# Shaping a minibinder against a DPANN hydrolase

The target is a gamma-glutamyl-gamma-aminobutyrate hydrolase family protein from the DPANN group, or possibly one domain of it: MILIISTCEEKLSELEFVKPIEDIVEKDVEKDFTTKHYSQLTKSDAIKADKLIICGNALKDTQYLGGIEKFSFLKDFEKPVLGICAGMQIIAKIYGSEFVEKTEIGIEYINISDKDVLFDNERASVYQFHKRVVKPSSDFKILAKSDTGTVHAIKHKTKTFYGVLFHPESRHKEIIENFLKI

The starting design is a 71-residue minibinder: NIEEELEELLKYAEDNLLDESAKFVKEVLDDYRKNGSLSDEVLEEMRKYADPSPFHFKYAILEFVKIALAQ

The site on the target includes a helical stretch carrying Leu12, Ser13, Leu15, Glu16 and Phe17, strand residues Ile105, Tyr127 and Phe129, and loops around Lys60 and Glu169. The binder meets it with helix 1, helix 4 and two loops.

Every structure and outcome here comes from computation, not measurement. Each candidate is built from the best design so far, the incumbent, and its substitutions carry forward only if it outperforms that design.

## Helix 1 and the loops

What does Y12W do in helix 1?

Result: Computed binding holds level. The binder's Tyr12 rests against target Glu10, Leu12 and Ser13 and hydrogen-bonds to the serine. The larger tryptophan also reaches target Phe17 and Ala58, without evident benefit.

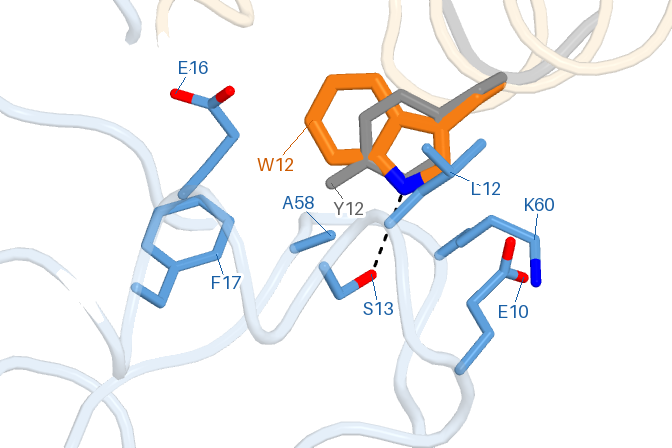
Y12W, with the old side chain gray, the new one orange, and target residues including Leu12, Ser13 and Phe17 blue. Throughout, dashed lines are the polar contacts of just the one model drawn; the discussion ignores those that don't recur across predictions.

How do the loop substitutions L17R and F57Y fare?

Result: The pair underperforms in silico. Binder Arg17 keeps leucine's contacts with target Leu59 and Ile105, and the binder's Tyr57 backbone gains a hydrogen bond to target Glu16. Placing a charge against two hydrophobic residues may be costly, though neither substitution is tested alone.

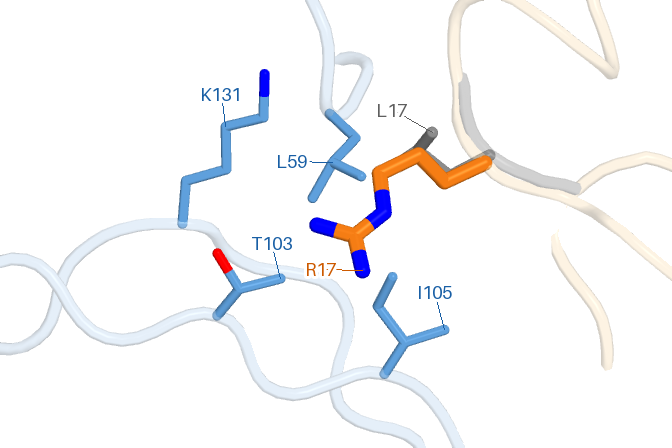
L17R beside target Leu59 and Ile105.

## Helices 1 and 4

What happens with Y59N, near the start of helix 4?

Result: Computed binding goes up, making this the incumbent. Binder Asn59 gives up tyrosine's contact with target Pro20, stays against Leu15 and Glu16, and adds a hydrogen bond to the Leu15 backbone. A short amide seems well suited to that backbone. Elsewhere, binder Asp15 gains a salt bridge to target Lys60, and binder His56 meets target Phe129.

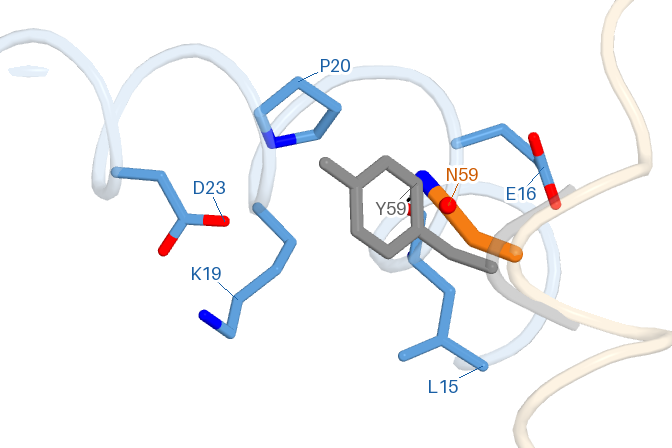
Y59N beside target Leu15, Glu16 and Pro20.

How does L9F affect helix 1?

Result: Computed binding goes down. Either side chain touches target Leu12, while contacts shift at binder Tyr12 and Asn16. The bulkier ring may nudge the helix, but the contacts offer no clear cause.

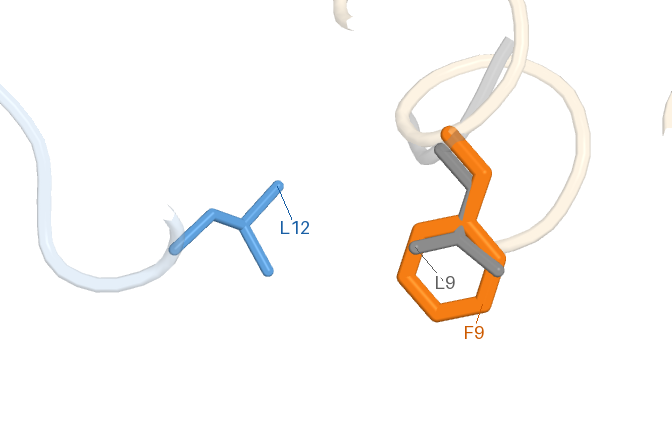
L9F beside target Leu12.

What about P52A with A60I?

Result: This candidate outperforms in silico and becomes the incumbent. Binder Ile60 keeps alanine's backbone hydrogen bond to target Glu16 and now nestles against Leu12, Leu15 and Glu16. That added hydrophobic packing is a plausible reason. Binder position 52, in helix 3, has no lasting target contact either way, but could contribute indirectly.

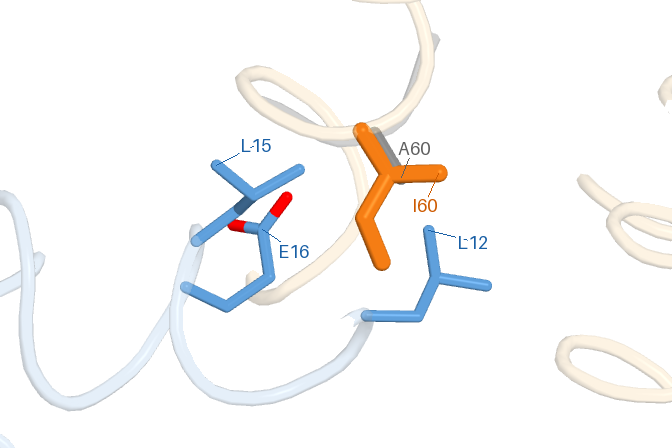
A60I beside target Leu12, Leu15 and Glu16.

What comes of pairing Y12W with E63Y?

Result: Computed binding is about the same. Binder Trp12 adds a contact with target Phe17 and a hydrogen bond to Ser13, while binder Tyr63 leans on target Leu15 as glutamate does.

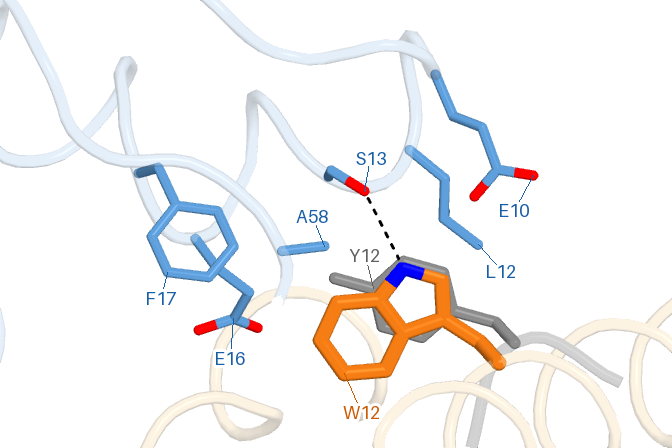
Y12W beside target Leu12, Ser13 and Phe17.

How do E8K and E63V perform together?

Result: They match the incumbent in silico. Binder position 8 loses only a glancing touch on target Leu12, and binder Val63 still meets target Leu15. Position 63 appears tolerant of quite different side chains.

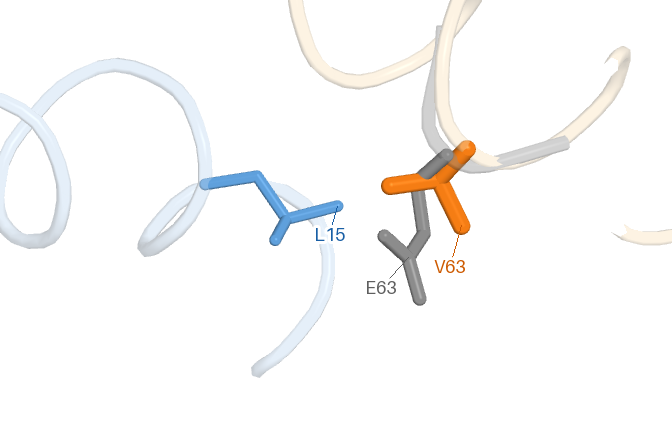
E63V beside target Leu15.

## The loop before helix 4 and its neighbors

What does F57V do?

Result: Computed binding is essentially unchanged. The incumbent's Phe57 hydrogen-bonds to target Glu16 through its backbone, whereas valine only grazes that residue. Neither the ring nor that bond seems essential here.

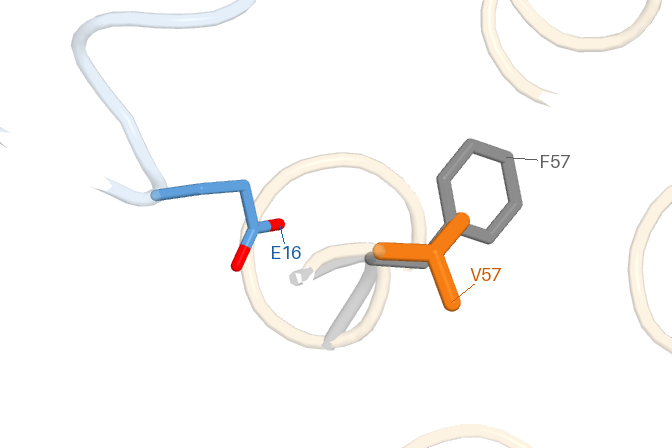
F57V beside target Glu16.

And E8K with F57W?

Result: Computed binding goes down sharply. Binder Trp57 retains the backbone bond to target Glu16, and binder Lys8 again loses a faint contact, so the contacts do not explain the drop. E8K's earlier neutral pairing casts suspicion on tryptophan's bulk, without proving it responsible.

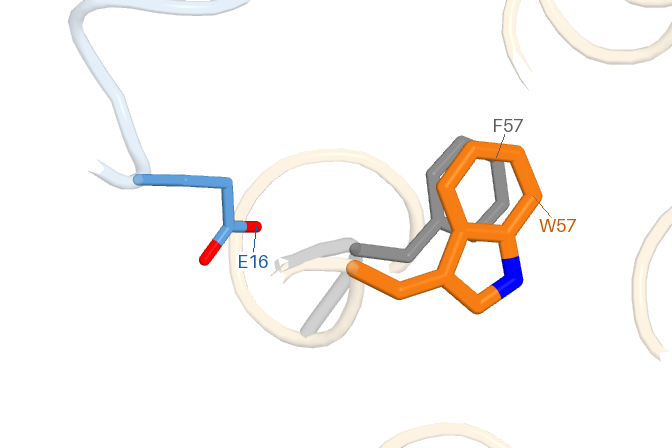
F57W beside target Glu16.

What follows from F55Y and N59L?

Result: The candidate underperforms in silico. Binder Tyr55 keeps phenylalanine's contact with target Tyr127 but loses Ile107. Binder Leu59 is close to asparagine in size, yet its side chain cannot hydrogen-bond to the target's Leu15 backbone. Either loss could matter.

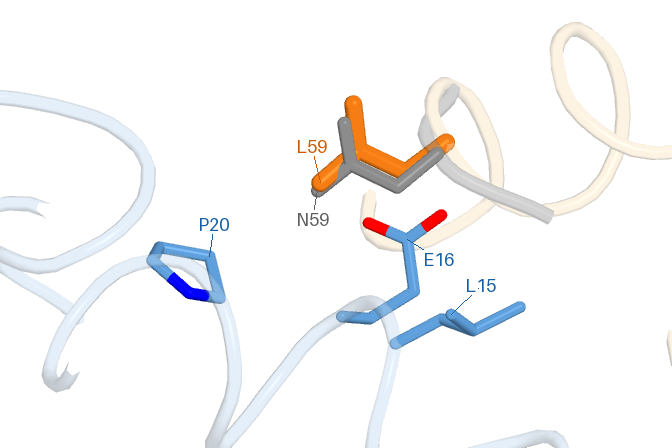
N59L beside target Leu15, Glu16 and Pro20.

What if those positions take charges, with F55K and N59E?

Result: Computed binding falls steeply. Binder Lys55 loses target Ile107 and only brushes Glu16 and Tyr127. Binder Glu59 lacks the bond to the target's Leu15 backbone and puts an acid next to target Glu16, where repulsion is plausible.

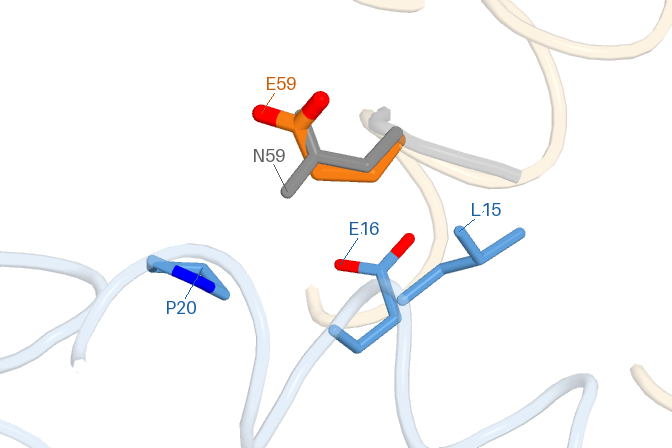
N59E beside target Leu15, Glu16 and Pro20.

How does Y12W fare alongside F55D?

Result: The pair outperforms in silico, and both substitutions carry forward. Binder Trp12 again gains target Phe17 and the Ser13 hydrogen bond. Binder Asp55 gives up packing against target Ile107 and Tyr127, but neighboring His56 gains a backbone hydrogen bond to target Tyr127 and a contact with Ser170. Since Y12W is neutral in earlier candidates, the gain may reflect a resettled loop or the two substitutions acting together.

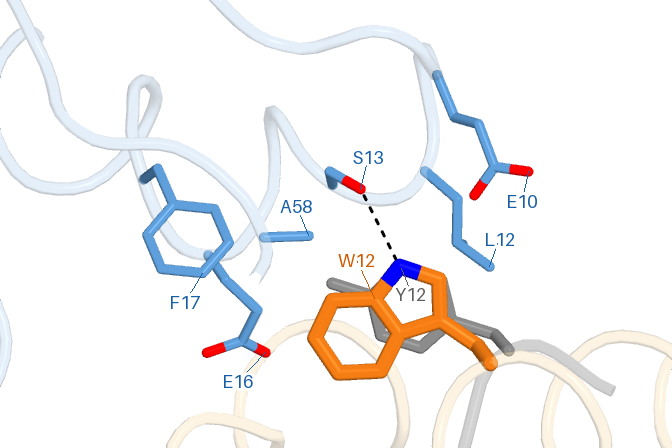
Y12W with target Leu12, Ser13, Phe17 and Ala58.

What do W12V and N59W do?

Result: They underperform in silico by a wide margin. Binder Val12 merely skims target Leu12, losing Ser13 and Phe17. Binder Trp59 reaches target Pro20 but forfeits both packing and hydrogen bonding with Leu15. With two patches disturbed, the blame cannot be divided.

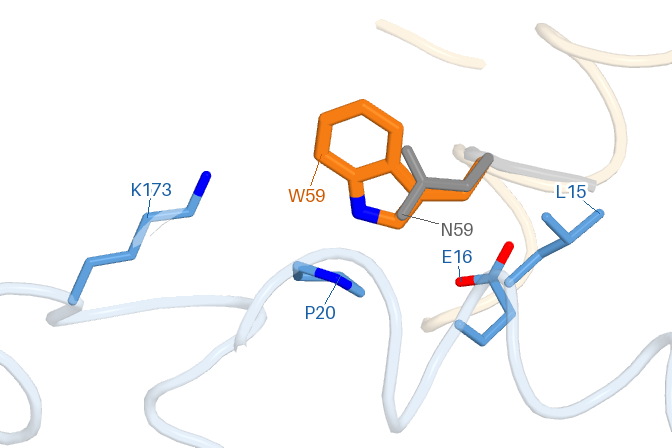
N59W beside target Leu15, Glu16 and Pro20.

## Around target Phe129 and Leu12

What is the effect of L18E with H56Y?

Result: Computed binding goes down heavily, and the binder cannot be placed reliably on the target. In the incumbent, Leu18 lies against target Phe129. Binder His56 hydrogen-bonds to target Glu16 and Glu169, surrounded by target Phe17, Tyr127, Phe129, His167 and Ser170. Tyrosine may be too large for this pocket, and glutamate may be a poor partner for Phe129, but both ideas are conjecture.

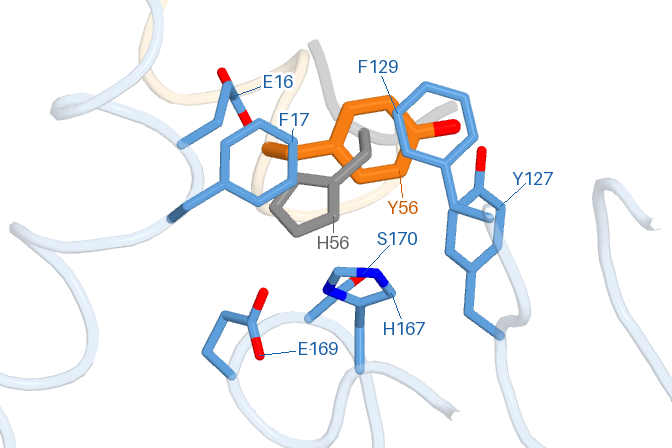
H56Y laid onto the incumbent's pose, among target Glu16, Phe17, Tyr127, Phe129 and Glu169.

How about E8Q with L18A?

Result: This candidate strongly underperforms in silico. Binder Gln8 preserves the incumbent's contact with target Leu12, whereas binder Ala18 no longer holds target Phe129. Backbone hydrogen bonds from binder His56 and Phe57 also vanish, suggesting that Leu18 may help seat that loop.

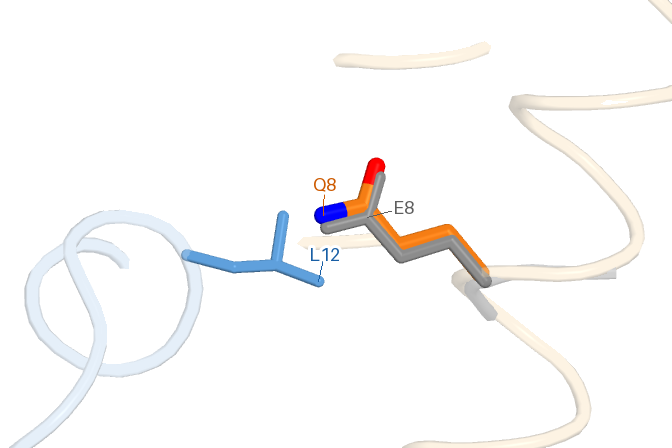
E8Q beside target Leu12.

What happens with L18K and H56V?

Result: Computed binding goes down. Binder Lys18 loses target Phe129. Binder Val56 still touches the target's Phe17, Tyr127 and Phe129, but its nonpolar side chain cannot bond to the two glutamates. Binder Trp12 loses packing too, so several losses may contribute.

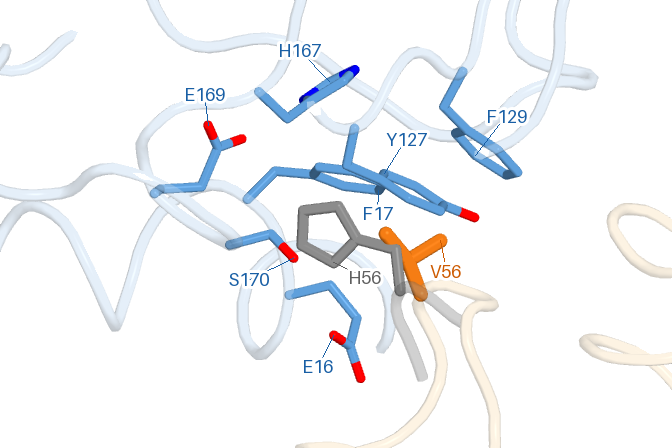
H56V among target Glu16, Phe17, Tyr127, Phe129 and Glu169.

Where do E8S and L18V lead?

Result: The pair underperforms in silico. Binder Ser8 loses contact with target Leu12, while binder Val18 still reaches target Phe129. That retained contact may explain why the drop is milder than with alanine at position 18, though the accompanying substitutions differ.

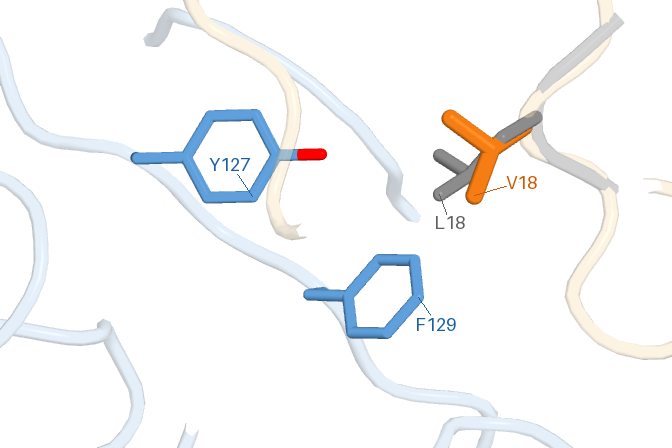
L18V beside target Tyr127 and Phe129.

## The whole interface

The best design carries Y12W, P52A, F55D, Y59N and A60I. It far outperforms the start in silico, and its interface is predicted with confidence.

Its sequence is: NIEEELEELLKWAEDNLLDESAKFVKEVLDDYRKNGSLSDEVLEEMRKYADASPDHFKNIILEFVKIALAQ

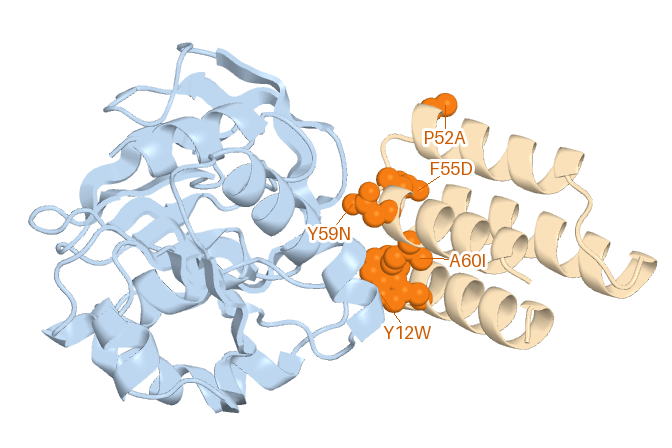
The final complex, with the target pale blue, the binder pale orange and the side chains that differ from the start as orange spheres.

## What this target wants

The predictions favor a binder organized around target Glu16, which takes hydrogen bonds from the backbone of binder residues 57 to 60. Histidine at binder position 56 links that glutamate to target Glu169 within an aromatic pocket. In helix 4, the favored side chains are a small amide at 59 to bond with the target's Leu15 backbone and, probably, a branched hydrophobic residue at 60 to cover target Leu12 and Leu15. Only Asn59's benefit is shown by a lone substitution.

The models also favor leucine at binder position 18 against target Phe129, and an aromatic residue at binder 12, with tryptophan coming out ahead when paired with Asp55. Binder position 63 looks permissive.

The predictions argue against phenylalanine at binder position 9. On the less direct evidence of paired substitutions, they also discourage charge at 17 or 18, shrinking 12 or 18, enlarging the ring at 57, and replacing His56 or Asn59.